Designing an antibody Fv against MLP328

The target was MLP-like protein 328 (MLP328) from Arabidopsis thaliana. Its site combined several β-strands with neighboring helices and loops.

Target sequence: MATSGTYVTEVPLKGSAEKHYKRWRSENHLFPDAIGHHIQGVTIHDGEWDSHGAIKIWNYTCDGKPEVFKERREIDDENMAVTFRGLEGHVMEQLKVYDVIFQFIQKSPDDIICKITMIWEKQNDDMPEPSNYMKFVKSLAADMDDHVLKA

Starting antibody Fv: VH: EVQLVQSGAEVKKPGSSVKVSCKASGGTFSSYAIGWVRQAPGQGLEWMGGIIPIFGTADYAQKFQGRVTITADESTTTAYMELSGLTSDDTAVYYCAREGDYWYGMDVWGQGTTVTVSS VL: EIVLTQSPDFQSVTPKEKVTITCRASQSIGRSLHWYQQKPDQPPKLLIKYASQSFSGVPSRFSGSGSGTDFTLTINGLEAEDAGTYYCHQSSSLPYTFGPGTKVDIK

In silico complex, binder last:
Amino acid sequence: MATSGTYVTEVPLKGSAEKHYKRWRSENHLFPDAIGHHIQGVTIHDGEWDSHGAIKIWNYTCDGKPEVFKERREIDDENMAVTFRGLEGHVMEQLKVYDVIFQFIQKSPDDIICKITMIWEKQNDDMPEPSNYMKFVKSLAADMDDHVLKA
Amino acid sequence: EVQLVQSGAEVKKPGSSVKVSCKASGGTFSSYAIGWVRQAPGQGLEWMGGIIPIFGTADYAQKFQGRVTITADESTTTAYMELSGLTSDDTAVYYCAREGDYWYGMDVWGQGTTVTVSS
Amino acid sequence: EIVLTQSPDFQSVTPKEKVTITCRASQSIGRSLHWYQQKPDQPPKLLIKYASQSFSGVPSRFSGSGSGTDFTLTINGLEAEDAGTYYCHQSSSLPYTFGPGTKVDIK
Repeated sequence: MATSGTYVTEVPLKGSAEKHYKRWRSENHLFPDAIGHHIQGVTIHDGEWDSHGAIKIWNYTCDGKPEVFKERREIDDENMAVTFRGLEGHVMEQLKVYDVIFQFIQKSPDDIICKITMIWEKQNDDMPEPSNYMKFVKSLAADMDDHVLKA
Repeated sequence: EVQLVQSGAEVKKPGSSVKVSCKASGGTFSSYAIGWVRQAPGQGLEWMGGIIPIFGTADYAQKFQGRVTITADESTTTAYMELSGLTSDDTAVYYCAREGDYWYGMDVWGQGTTVTVSS
Repeated sequence: EIVLTQSPDFQSVTPKEKVTITCRASQSIGRSLHWYQQKPDQPPKLLIKYASQSFSGVPSRFSGSGSGTDFTLTINGLEAEDAGTYYCHQSSSLPYTFGPGTKVDIK
């Protein structure tokens, strides 16, 4: 029934919130090397790796299908949050709004939470809710965990 | 299995335009980038721009911004590159190339289209 | 725009010897660096993708390494058919760019 909504989930991670945040905020070029089964490429379309308002293109595999996605990011250093605003791609054929917020919160010296908020609106009532994309972005955060600790 | 076949050689006068076609067959067209790369006689490779057909818009190297238009037609699986305001410095072989699975380099190249600009 | 440089510009090599070609990027590109071989009057052919992954059908004597800004293509045991020009290419940031090329001849 819902044509729009917000999904929220938390992914427990280890180590430093600042280091996890830096990876997502500024170091997307390291994603293919770290989690290459999920993310095969990230390309700067406009701006820099660490720029607020940068536009990046992501090549990824979701549910065994290669897809492409273009986003503009917004950086909130005060809250250690980065927002990926959907511009174009396979997901945008299903959704007219697709914004994903990754926020990193230090809970204790070695324990953090990645809070993922997905704001979405369907292209039309016949489209499915984006639960598969939420599952996908949760897996990205979870699988990146080991690779940030080593950096 | 994926093949790119380009239109034939062209001789052009300065100030004119050229439009080169690149027909793709044997694979998925809409989600893979088609790039255009040129090579002047005795020179290196120069990326001009490219398009991901599903996006519908193209990206260009700064040197060619304003002179080049790259488009794609999904119904015919054909990409096009049009270069305007030709000078003798535009004499080159023009290649189209497809980025491979997961965008790790250009794994399929067209045969090249020679464009000669002479007065 | 990311500038790629290659070294050496030209290399004449005795058969069966090792060829080393370097590519340096003006800023970090992770591992989004690819290598091509071009023979006269032919389009380029992909050899190594994503810094170190061999493309299908490429002889095992070709290998790539590196990340960040410094990358190397190695031909371990040069053969006559390997003569040609080798280019590096980055896909980390638009616009994409190529290195200036390294010509390899057989001595």

Residues are numbered sequentially along each chain, and those without a heavy-chain or light-chain label belong to the target. All structures and changes in binding were computed, not measured. Each mutant was compared with the baseline, the best design up to that point.

1. Heavy-chain I54->N and W103->L together scored far above the starting design, which had no reliable predicted pose. Heavy-chain N54, in CDR-H2, lay against V68, G89 and H90 and hydrogen-bonded to E93 and the H90 backbone. Heavy-chain L103, in CDR-H3, packed against P32 and made a backbone-to-backbone hydrogen bond with Q40. Leucine plausibly suited the nonpolar proline ring, although neither replacement was tested alone. This mutant became the baseline.

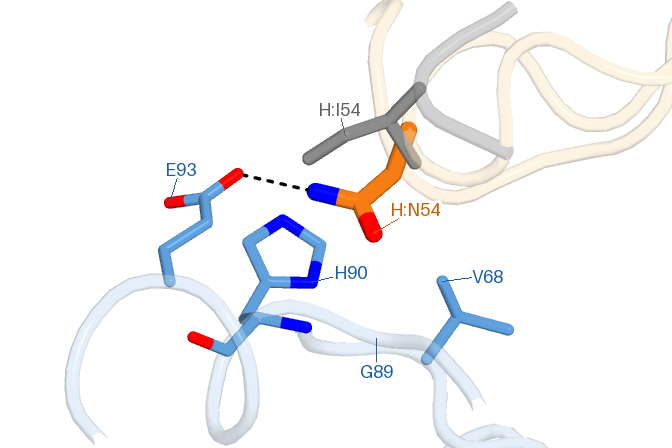
Heavy-chain I54->N beside V68, G89, H90 and E93, with the old side chain gray, the new one orange and target residues blue. In every panel, a dashed line is a polar contact in that particular model; a bond that most other predictions lack is treated as absent in the text.

2. A mutant with heavy-chain N54->M and L103->W and light-chain R31->S scored slightly below the baseline. Methionine covered the same patch as asparagine without its hydrogen bonds. Tryptophan left P32 and Q40 for N59 and V68, while the serine, in CDR-L1, reduced a salt bridge with D33 to a hydrogen bond. New packing may have partly offset the lost polar contacts, but the replacements were not kept.

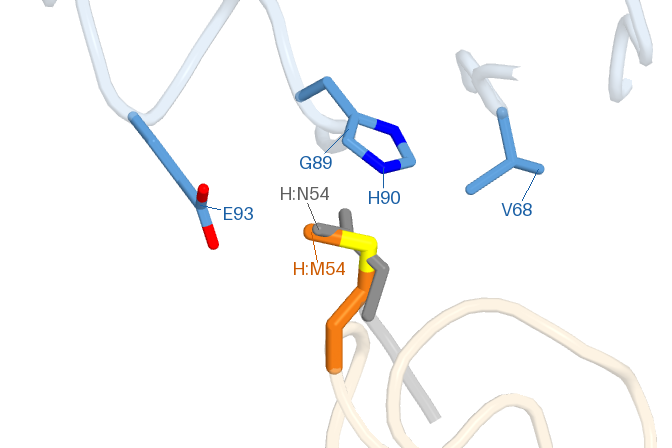
Heavy-chain N54->M with target residues V68, G89, H90 and E93.

3. Combining heavy-chain Y104->W with light-chain S93->R gave a mutant that scored far below the baseline. The tyrosine had rested on G41 and V42, hydrogen-bonding to their backbones and to N59, and the serine, in CDR-L3, had touched I44. The mutant could not be placed reliably, so its contacts were unknown. One possible cause was that tryptophan, larger and without a hydroxyl, could not reproduce the tyrosine's fit.

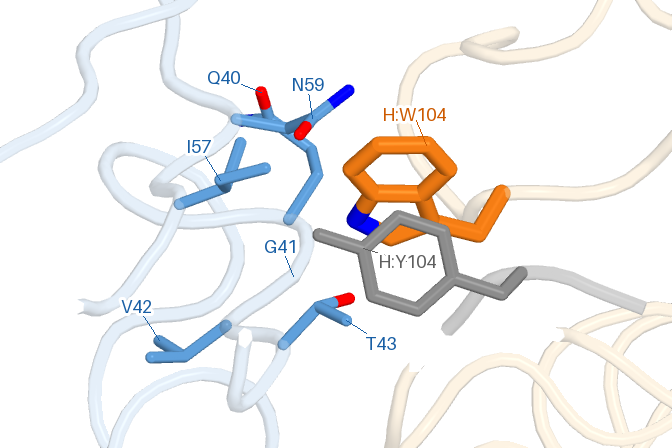
Heavy-chain Y104->W near target residues Q40 to T43, I57 and N59.

4. Heavy-chain L103->R with heavy-chain Y104->W also scored far below the baseline. The pose shifted: arginine lay against N59 instead of P32, and tryptophan engaged Q40 instead of G41, V42 and N59. CDR-H2 gained contacts with E88, H90 and E93, but CDR-H1 lost contacts with N59, P66 and H90. The adjacent leucine and tyrosine therefore seemed to help position the whole antibody.

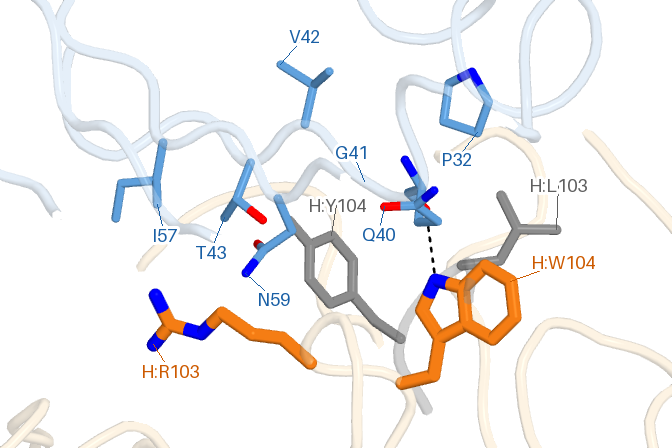
Heavy-chain Y104->W and L103->R with target residues including P32, Q40, G41, V42 and N59.

5. With heavy-chain N54->F and L103->W and light-chain R31->S, the design scored far below the baseline. No dependable pose emerged to show what became of the contacts around H90, P32 and D33. This mutant differed from mutant 2 only in having phenylalanine instead of methionine. In that background, the surface around V68, G89 and H90 apparently tolerated a flexible side chain much better than a rigid aromatic ring.

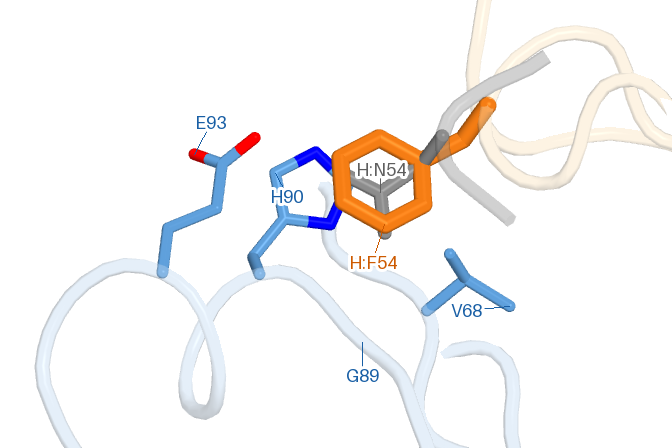
Heavy-chain N54->F beside target residues V68, G89, H90 and E93.

6. The pairing of heavy-chain L103->R and light-chain S93->R scored below the baseline. The heavy-chain arginine kept the contacts with P32 and Q40 and added a salt bridge to D33. The light-chain arginine stayed on I44 and reached E48 and the G47 backbone. However, CDR-H1 again lost contacts with N59, P66 and H90, which may have outweighed the new charge pairs.

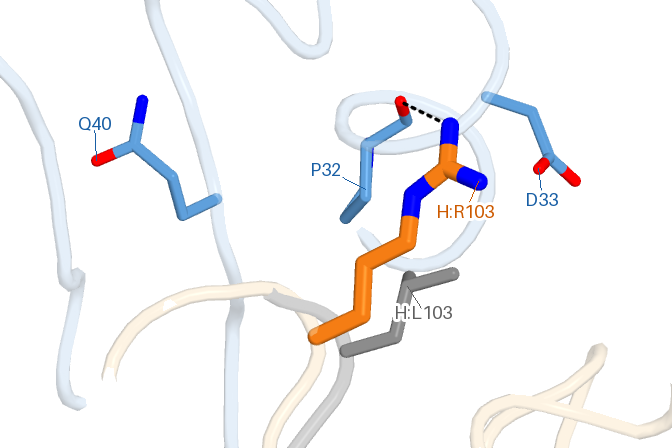
Heavy-chain L103->R with target residues P32, D33 and Q40.

7. Heavy-chain S30->R, S31->T and N54->I scored above the baseline and were carried forward. In CDR-H1, arginine exchanged a hydrogen bond to H90 for a salt bridge with E93. Threonine gave up serine's hydrogen bonds to N59 and P66, but packed against E67, V68 and H90 and hydrogen-bonded to H90, a mixed role suited to its methyl and hydroxyl groups. The restored isoleucine lay on H90 and E93. Credit could not be divided, but asparagine's hydrogen bonds were evidently dispensable in this combination.

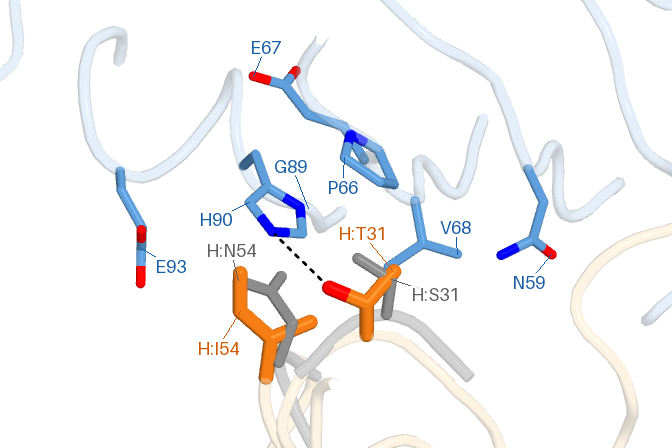
Heavy-chain S31->T and N54->I among target residues including E67, V68, H90 and E93.

8. The single replacement light-chain Y50->K scored far below the new baseline. This CDR-L2 tyrosine had packed against D33 and hydrogen-bonded to the H29 backbone, whereas lysine made only a salt bridge with D33. Despite new contacts with P66 and T43, heavy-chain T31, I52 and L103 lost their packing on V68, I57 and P32, respectively. A complementary charge seemed a poor substitute for the ring and its hydroxyl.

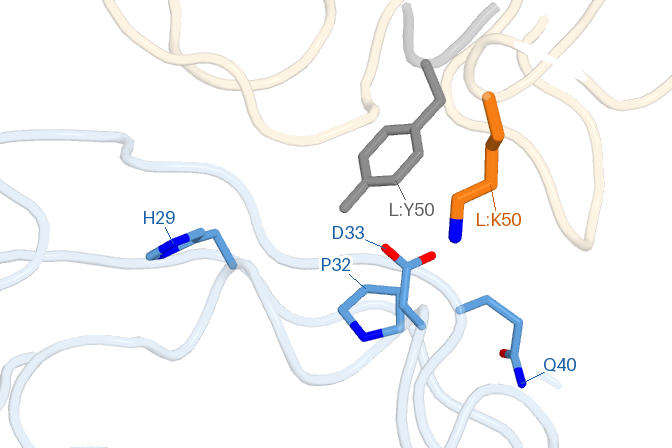
Light-chain Y50->K near target residues H29, P32, D33 and Q40.

9. A mutant carrying heavy-chain T31->S and L103->W and light-chain R31->S scored far below the baseline. The heavy-chain serine kept the hydrogen bond to H90 but lost threonine's packing. Tryptophan again abandoned P32 and Q40 for N59, and the light-chain salt bridge to D33 became a hydrogen bond. Neighboring heavy-chain Y104 also lost contacts with G41 and V42, so the penalty may have had several sources.

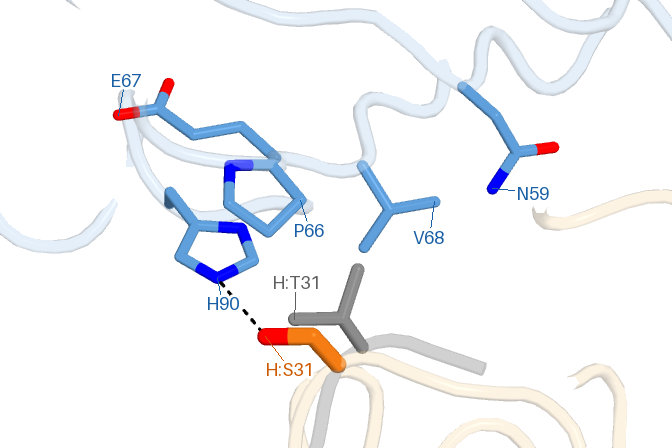
Heavy-chain T31->S with target residues N59, P66, E67, V68 and H90.

10. Heavy-chain L103->K plus light-chain S93->R scored far below the baseline. Lysine touched Q40 but lost the backbone hydrogen bond there and the packing on P32, while heavy-chain T31 came away from E67 and V68. The arginine engaged I44, G47 and E48, where serine had only grazed T43 and I44. The contacts pointed to lysine as the likelier cause, although it was not tested alone.

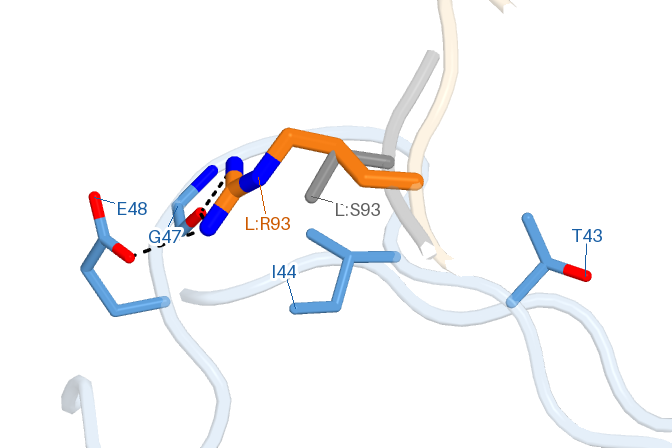
Light-chain S93->R beside target residues T43, I44, G47 and E48.

11. Together, heavy-chain D101->P and light-chain G30->Y and S93->R scored above the baseline, and this mutant took its place. Where glycine had made no stable contact, tyrosine covered H29, L30 and D33 and hydrogen-bonded to D33, although light-chain Y50 lost its bond to H29. Arginine again lay along I44, hydrogen-bonded to the G47 backbone and formed a salt bridge with E48. Proline, like aspartate, scarcely reached Q40, so any contribution was probably indirect, perhaps through stiffening CDR-H3. The enlarged light-chain interface was a plausible explanation, but no replacement was isolated.

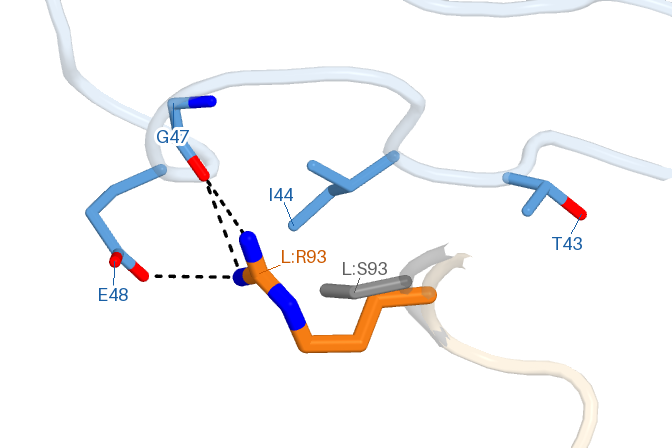
Light-chain S93->R with target residues T43, I44, G47 and E48.

12. Adding heavy-chain L103->R and light-chain S32->Y and S91->T produced a design that scored below the new baseline. Arginine turned from P32 and Q40 to T43 and N59, and heavy-chain Y104 lost its hold on G41. The new tyrosine reached H29, W49 and the V42 backbone, where serine had made no lasting contact, and threonine preserved a backbone hydrogen bond to T43. The added aromatic contacts apparently did not make up for the disturbance to CDR-H3.

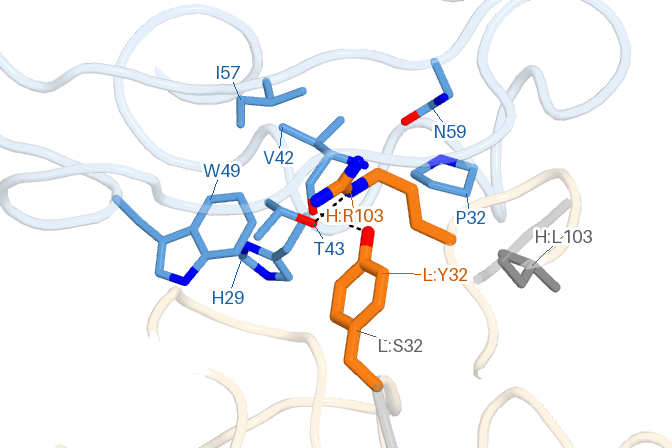
Heavy-chain L103->R and light-chain S32->Y near H29, P32, T43, W49 and N59, with the old binder laid onto the new pose.

13. Heavy-chain Y102->T with light-chain S32->Y and S91->T scored about level with the baseline, which was retained. The heavy-chain threonine traded packing on G36 and Q40 for packing and a hydrogen bond at N59. Light-chain Y32 engaged H29, and light-chain T91 kept the bond to T43. Heavy-chain L103 and Y104 lost their hydrogen bonds to Q40 and G41, respectively, but the leucine gained packing on both residues. Gains and losses seemed to cancel.

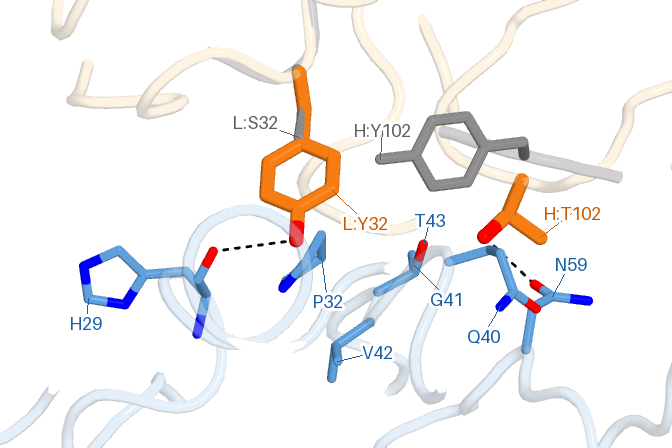
Heavy-chain Y102->T and light-chain S32->Y with target residues including H29, Q40 and N59.

14. On its own, heavy-chain I52->F scored below the baseline. Phenylalanine touched I57 and V68, just as isoleucine had, but the surrounding interface rearranged. Contacts appeared at P66, E88 and G89, while heavy-chain T31, F55 and L103 lost packing on V68, F69 and P32, respectively. The larger ring probably crowded a space that isoleucine already filled.

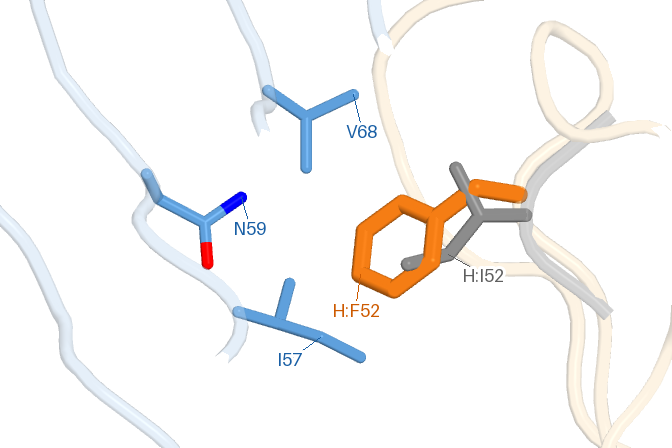
Heavy-chain I52->F beside target residues I57, N59 and V68.

The best design was mutant 11, which scored far above the start and had a confidently predicted interface. It carried heavy-chain S30->R, S31->T, D101->P and W103->L, and light-chain G30->Y and S93->R.

Final sequence: VH: EVQLVQSGAEVKKPGSSVKVSCKASGGTFRTYAIGWVRQAPGQGLEWMGGIIPIFGTADYAQKFQGRVTITADESTTTAYMELSGLTSDDTAVYYCAREGPYLYGMDVWGQGTTVTVSS VL: EIVLTQSPDFQSVTPKEKVTITCRASQSIYRSLHWYQQKPDQPPKLLIKYASQSFSGVPSRFSGSGSGTDFTLTINGLEAEDAGTYYCHQSSRLPYTFGPGTKVDIK

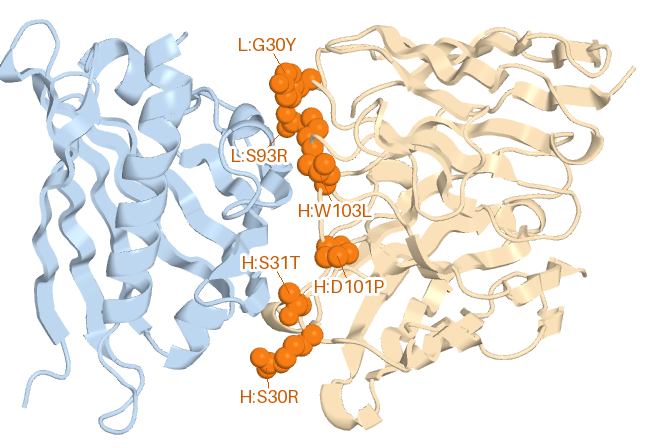
The final complex, with the target pale blue, the binder pale orange and side chains that differ from the start as orange spheres.

The predictions favored a binder centered on heavy-chain L103 and Y104, with an aliphatic side chain on P32 and a tyrosine hydrogen-bonding to G41, V42 and N59. Around I57, V68 and H90, they favored compact, branched residues at heavy-chain positions 31, 52 and 54, alongside the broad packing of heavy-chain F55. Near D33, the preferred design placed tyrosines at light-chain positions 30 and 50. Arginines at heavy-chain position 30 and light-chain positions 31 and 93 paired with E93, D33 and E48, respectively, while the CDR-L3 backbone bonded to T43 and I44.

The predictions disfavored phenylalanine at heavy-chain positions 52 and 54 and lysine at light-chain position 50. Every mutant that replaced heavy-chain L103 with tryptophan, arginine or lysine, or heavy-chain Y104 with tryptophan, also scored below its baseline, although each carried other replacements. New salt bridges accompanied better predicted binding only when the central leucine and tyrosine kept their places on the target.